A binding site that mixes hydrocarbon with charge poses a double problem: a binder must cover the nonpolar side chains without leaving polar groups stranded away from water. The target here, a transposase family protein from Streptomyces, presents such a surface across helices, strands and loops, and the binder is a helical miniprotein of 70 residues. All structures and binding outcomes below come from computation, and none has been measured.

Target sequence: MQTDAPFRDSLVFEGIDELDFEAVTAAFGTVEVVARGRAAGAACPDCGRRSDRIHDRYQRRLKDLPLADQGFVIRLTVRRFVCGSPDCQRRTFAEPFSKLAAPHARFTMRLNHALERVGLALAGRAGARLAAQLGFGAGRMTLLRRVVRAS

Starting binder, the first lead: DEVEEIVVIILEQQARNFRLLAKLDRKEARRIGRKIIKFFKKLIKNFKDDEYKELFKELLEEVKEIIKSD

In silico complex, binder last:
Amino acid sequence: MQTDAPFRDSLVFEGIDELDFEAVTAAFGTVEVVARGRAAGAACPDCGRRSDRIHDRYQRRLKDLPLADQGFVIRLTVRRFVCGSPDCQRRTFAEPFSKLAAPHARFTMRLNHALERVGLALAGRAGARLAAQLGFGAGRMTLLRRVVRAS
Amino acid sequence: DEVEEIVVIILEQQARNFRLLAKLDRKEARRIGRKIIKFFKKLIKNFKDDEYKELFKELLEEVKEIIKSD
């Protein structure tokens, strides 16, 4: 049986190496881990100059692969840095987590890859049953189910 | 079986999330680990491929060991 190496590689949690985890909260069928970026600073996406001067912080909640019937959420504290480059138009920029999640995404990349693989490989109702058995939430799976059924 | 392979790959990553939980909060890991054991037992009943069944059982035993230790 041929191993799906690209799929297995896409689920490697490489973004975890970028994070320090601090705390766990469990309530309402969800486990939430608190995390922050490990790096001292980040490179400006426009000019490439690194900055460690913090402008502010905000939180992102990212759904990741569940634990049985329990949702798993990463509550990520994101720093915004000041771009100090005199020839750059960007004033501030958010710390990137490009291996973990796309900008503004609510799901980690590996959760998206898992959902896509399940939906595409198993077509419709079978994929929905598999996702439920794996503990995925209804929101993302409802959308994937609809897309697969429309095909 | 492609379905069973996909399931095992996803479960391996779910087990890594369980390991992270266990490092951060042993009490919650034990509670959720009992749920995971029930969940895994339901899934393994439907597996047909002996190789993937055995990998699945290895993941199950890892969860059991984590719950067992104080």

## Mutant 1: positions 1, 10, 18 and 36

D1->E, I10->V, F18->E and I36->L are together predicted to be tolerated. In the binder's first helix, I10 packs against target F7, A114 and L134, whereas the smaller valine only grazes L134. E18 loses a faint contact with target L67, L36 still rests on that leucine, and position 1 stays free. The binder also docks differently, which complicates any reading of single replacements. The starting design remains the current lead.

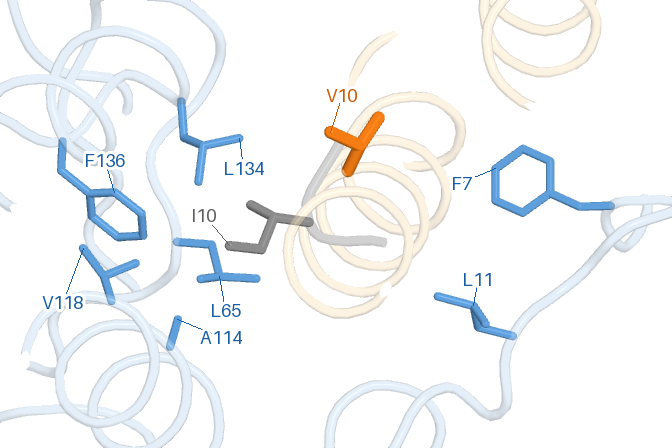
Binder I10->V near target F7, A114 and L134, with the old side chain gray, the new one orange and target residues blue. Here and below, any dashes link polar atoms that lie close in one sampled model; some don't hold up in repeat predictions, and the text doesn't count them.

## Mutant 2: four aliphatic positions

I10->L, L11->I, L21->D and L43->I are predicted to be severely damaging, and no reliable complex emerges. The original residues all make nonpolar contacts: I10 as above, L11 with target L134, L21 with target V24, and L43 with target Q133. Placing a carboxylate against valine is a plausible cost, but the three changes of shape may also contribute.

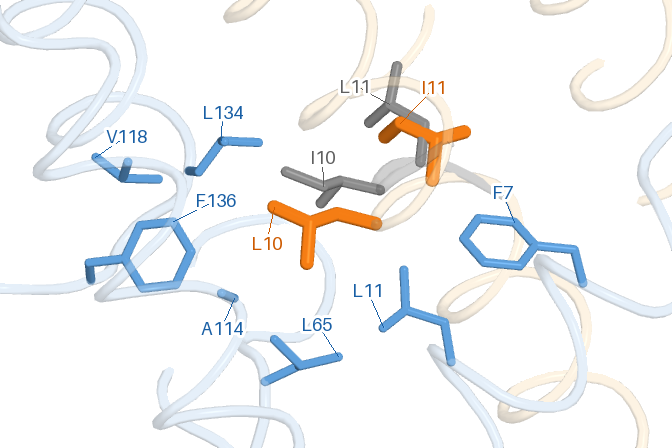
Binder I10->L and L11->I near target F7, L65, L134 and F136.

## Mutant 3: positions 1, 5, 10 and 21

Combining D1->E, E5->D, I10->V and L21->E is also predicted to be highly damaging, leaving the binding mode uncertain. Binder E5 had hydrogen-bonded to the backbone of target D4. Since D1->E and I10->V appeared in tolerated mutant 1, suspicion falls on the shortened residue 5 or the charge introduced beside target V24.

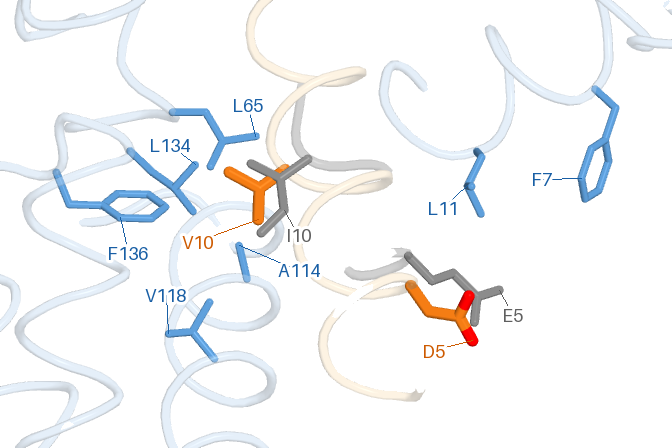
Binder I10->V and E5->D, with target F7, A114 and L134.

## Mutant 4: positions 24, 25, 35 and 49

The set L24->G, D25->Y, K35->Y and D49->R is predicted to be very damaging, again without a dependable complex. Binder L24 covers target strand residues F21, V24 and V33, with binder D25 also on V24. Binder K35 touches target Q70, while D49 has no steady partner. Glycine removes a nonpolar side chain and loosens a helix, though its share of the loss cannot be separated.

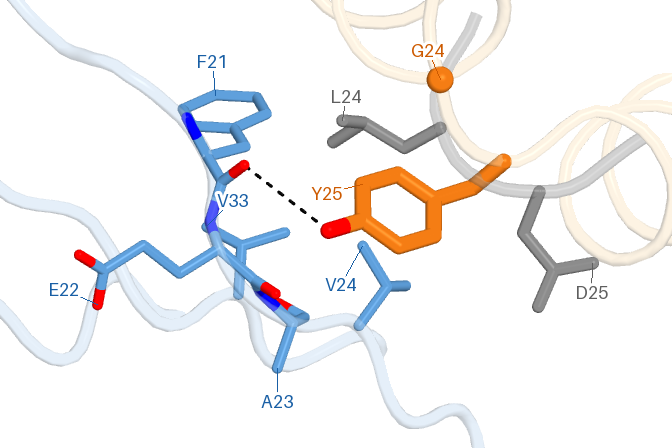
Binder D25->Y and L24->G beside target F21, V24 and V33.

## Mutant 5: position 21

L21->V is predicted to be advantageous. Valine keeps the contact with target V24, while binder Q13 gains target V12 and binder L20 gains target V33. Binder E28 leaves target A26, and binder I32 leaves target Q70. A smaller, still nonpolar residue may let the first helix settle more closely. This mutant becomes the current lead.

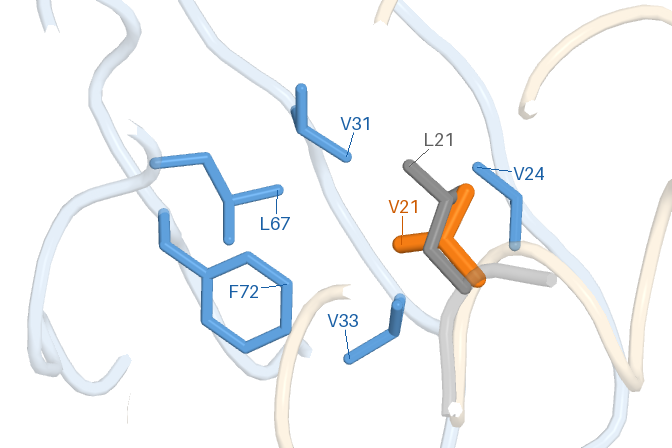
Binder L21->V among target V24, V31, V33, L67 and F72.

## Mutant 6: position 12

Reversing a charge with E12->K is predicted to be damaging. The binder's glutamate forms a salt bridge with target R8, but lysine finds no steady partner. Losing that attraction probably outweighs the relief of a like-charge approach between binder E5 and target D4.

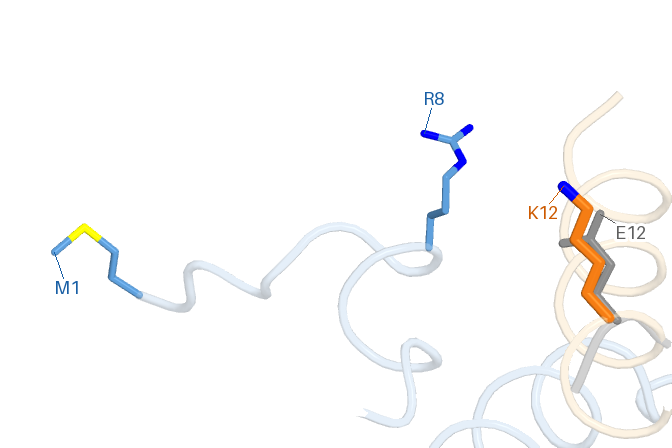
Binder E12->K with target M1 and R8.

## Mutant 7: position 18

F18->D is predicted to be severely damaging. Both residues merely brush target L67, so direct contacts explain little. Nearby, binder L11 leaves target L134, and binder Q14 and N17 lose hydrogen bonds to the backbones of target L134 and L65, respectively, despite some new packing. Glutamate here was tolerated within mutant 1, so aspartate's poorer fit to helices may matter more than its charge.

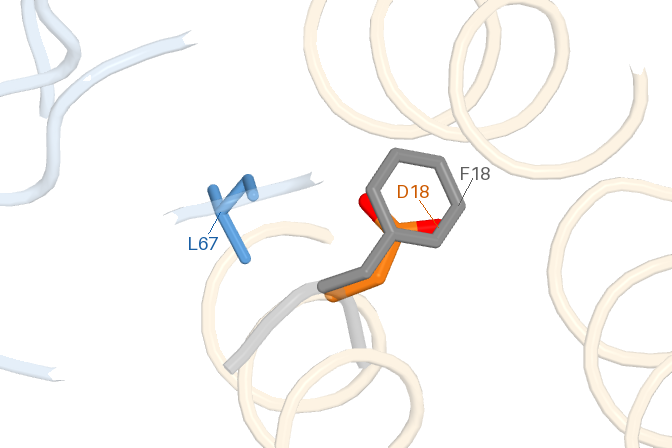
Binder F18->D beside target L67.

## Mutant 8: position 24

L24->Y is predicted to be damaging. Tyrosine keeps leucine's contacts with target F21, E22 and V24, adds A23, and hydrogen-bonds to the F21 backbone. However, binder V21 loses target V24, and binder R16 approaches the like-charged target R110. The ring may displace the helix at a cost that new contacts, including a salt bridge from binder K35 to target D69, do not repay.

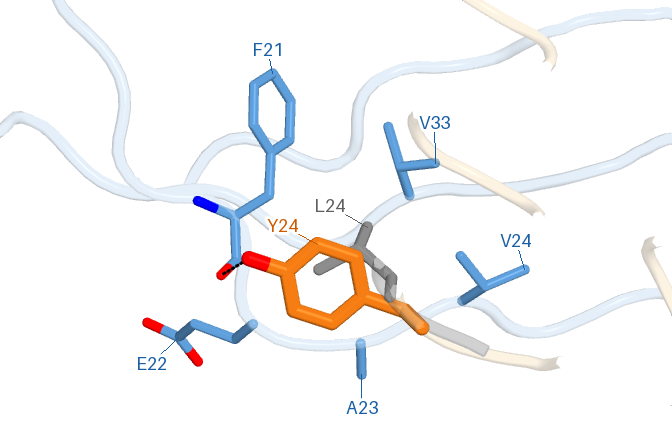
Binder L24->Y against target F21, E22, A23 and V24.

## Mutant 9: positions 3, 5, 39 and 43

Together, V3->R, E5->K, F39->A and L43->I are predicted to be advantageous. R3 packs on target L122 as valine did, and K5 replaces an acid lying near the acidic target D4, though it hardly touches that residue. In the second helix, A39 gives up phenylalanine's contacts with target A68 and D69, while I43 reaches target L134 as well as Q133. Binder K35 gains a salt bridge to target D69, and binder I10 and V21 loosen from target A114 and V24.

Less repulsion and rearranged packing could both help, but no replacement can be credited alone. All four join V21 in the current lead.

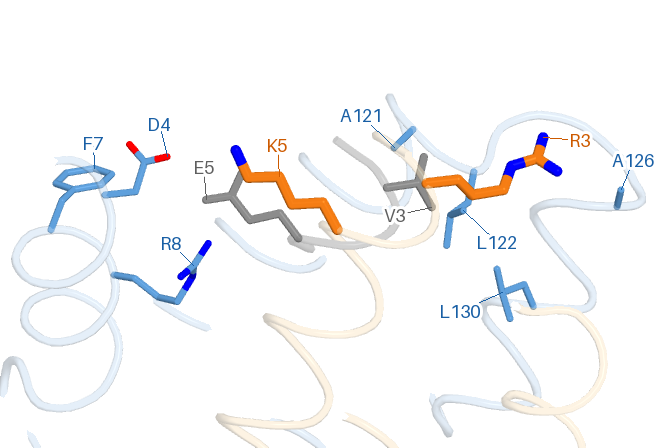
Binder V3->R and E5->K near target D4, R8 and L122.

## Mutant 10: position 6

Trimming the binder with I6->V is predicted to be tolerated. Valine retains target R117 and A121 and also touches F7, so the extra carbon seems dispensable. With no clear gain, the current lead keeps I6.

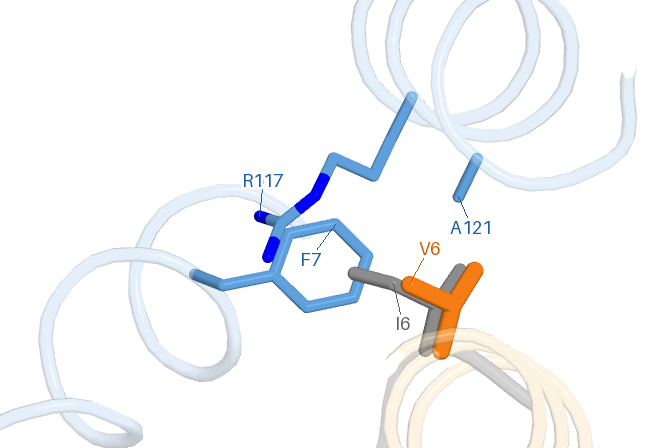
Binder I6->V beside target F7, R117 and A121.

## Mutant 11: positions 3, 12, 24 and 42

R3->E, E12->V, L24->P and K42->L are predicted to be highly damaging, and no convincing complex forms. In the current lead, R3 packs on target L122 and L24 on target F21 and V24, while E12 and K42 only skim target R8 and Q133. Proline, which lacks the backbone NH used in helical hydrogen bonding, is a likely but unproven culprit.

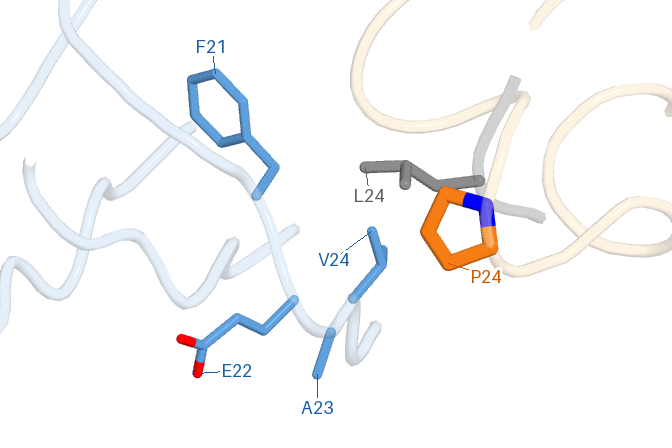
Binder L24->P by target F21, E22, A23 and V24.

## Mutant 12: positions 7, 11, 14 and 24

The replacements V7->M, L11->W, Q14->L and L24->F are predicted to be very damaging. M7 keeps target L130 but loses L134, where W11 still packs. L14 touches target L65 but cannot make glutamine's hydrogen bonds to the backbones of target P66 and L134. F24 spreads onto target E22 and A23, much as tyrosine did, and binder L20 loses target V33. Lost polar pairing and added bulk may both be responsible.

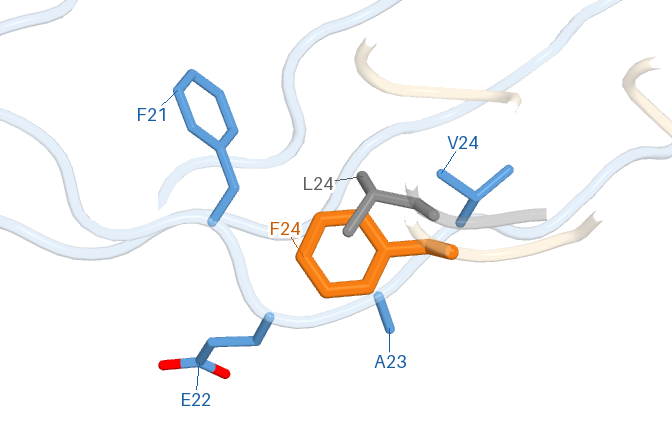
Binder L24->F against target F21, E22, A23 and V24.

## Mutant 13: position 36

I36->L is predicted to be tolerated. Leucine preserves the packing on target L67 and adds A68, suggesting that this loop accepts either isomer. The current lead is unchanged.

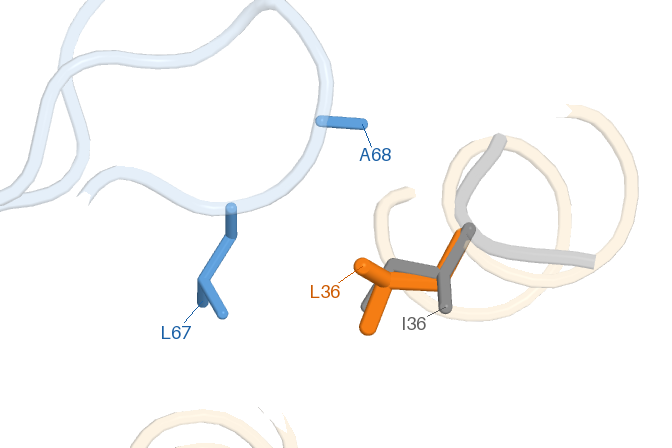
Binder I36->L beside target L67 and A68.

## Mutant 14: position 16

R16->K is predicted to be neutral. The binder's arginine barely reaches target F13, and lysine makes no lasting contact, so there appears to be little to lose. R16 stays.

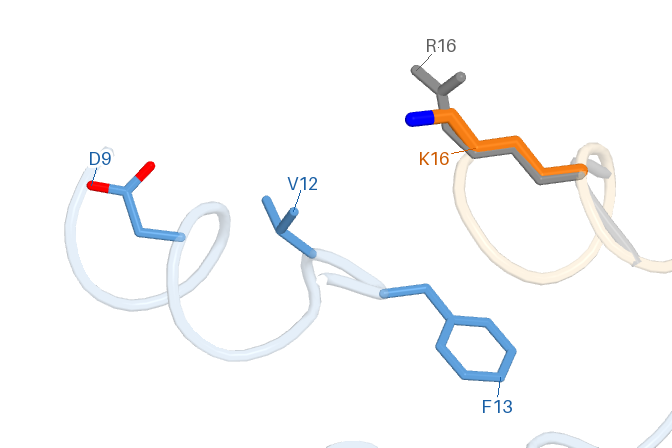
Binder R16->K near target D9, V12 and F13.

## Mutant 15: position 35

On its own, K35->Y is predicted to be tolerated. The salt bridge to target D69 gives way to packing on target Q70, apparently an even exchange, and the current lead keeps lysine. The result suggests that this replacement was not the main liability in mutant 4.

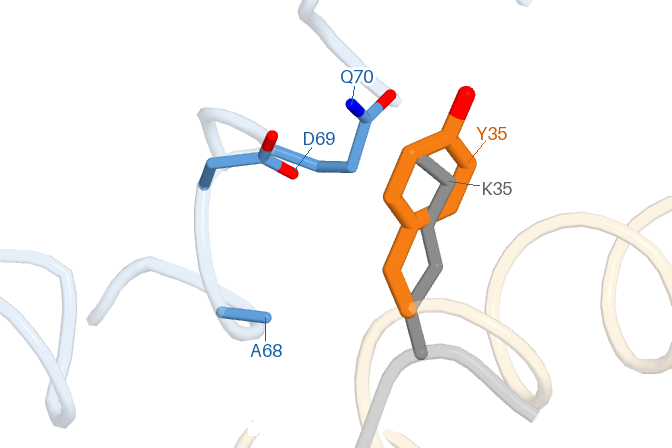
Binder K35->Y beside target A68, D69 and Q70.

## Mutant 16: positions 13, 21, 32 and 43

Q13->I, V21->F, I32->A and I43->L are jointly predicted to be severely damaging. I13 adds target L11, V12 and R110 to glutamine's contact with L65, and F21 presses on target V24, A26, V31 and L67, where valine sat lightly. A32 surrenders target V31 and L67, L43 loses target L134, and binder N17 slips off target L67. Crowding at 21 and a gap at 32 may outweigh the new packing, although neither is tested alone.

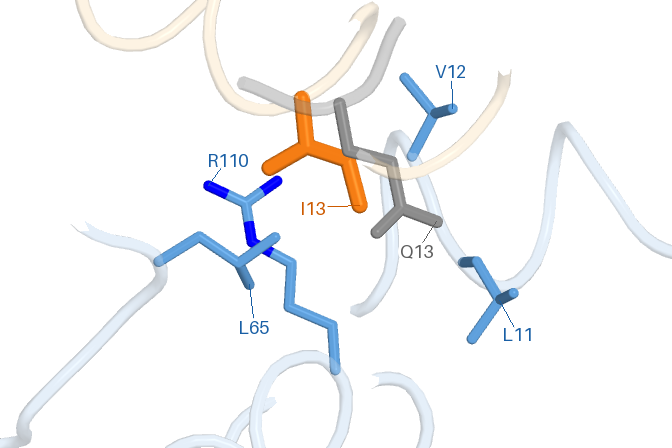
Binder Q13->I among target L11, V12, L65 and R110.

## Mutant 17: position 16

R16->Q is predicted to be tolerated. Where arginine grazed target F13, glutamine hydrogen-bonds to target R110 and the backbone of target L11. These bonds bring no clear benefit, perhaps because they replace bonds to water, and the replacement is not adopted.

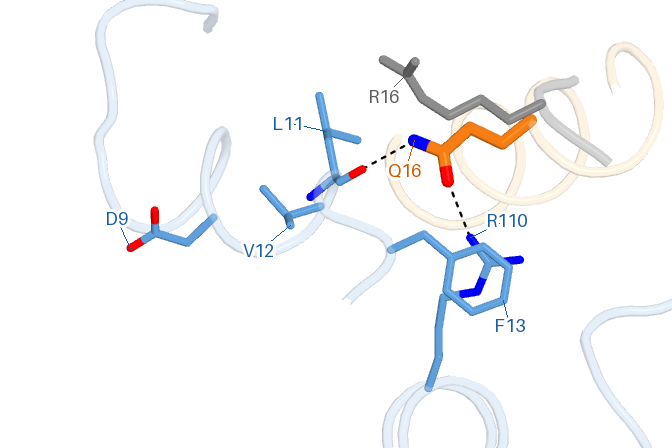
Binder R16->Q near target L11, F13 and R110.

## What the target asks of a binder

The best design is mutant 9, which carries V3->R, E5->K, L21->V, F39->A and L43->I. It is predicted to bind far better than the starting design, with a confidently modelled interface.

Final binder: DEREKIVVIILEQQARNFRLVAKLDRKEARRIGRKIIKAFKKIIKNFKDDEYKELFKELLEEVKEIIKSD

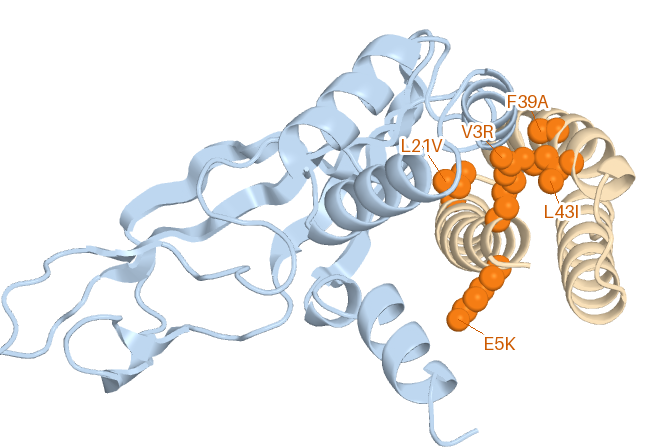
The final complex, with the target pale blue, the binder pale orange and side chains that differ from the start shown as orange spheres.

The predictions favor a long first helix of moderately sized aliphatic residues. Binder I6 meets target R117 and A121, and binder V7, I10 and L11 gather around target L134. Binder L20 and L24 cover the target strands, with valine preferred to leucine at 21. From the second helix, I32 and I36 hold target L67, and I43 meets target Q133 and L134.

Within this nonpolar surface, the favored design keeps two amides: binder Q14 bonds to the backbones of target P66 and L134, and binder N17 to target D64, R110 and the L65 backbone. Glutamate is preferred to lysine at binder position 12, near target R8, while positions 6, 16, 35 and 36 allow some variation.

The predictions argue against aspartate at 18 and tyrosine at 24. With less certainty, since the evidence comes from combined replacements, they also discourage acids or phenylalanine at 21, glycine, proline or phenylalanine at 24, leucine at 14 and alanine at 32. Throughout, they favor side chains that fit while preserving their neighbors' interactions over those that simply touch more of the target.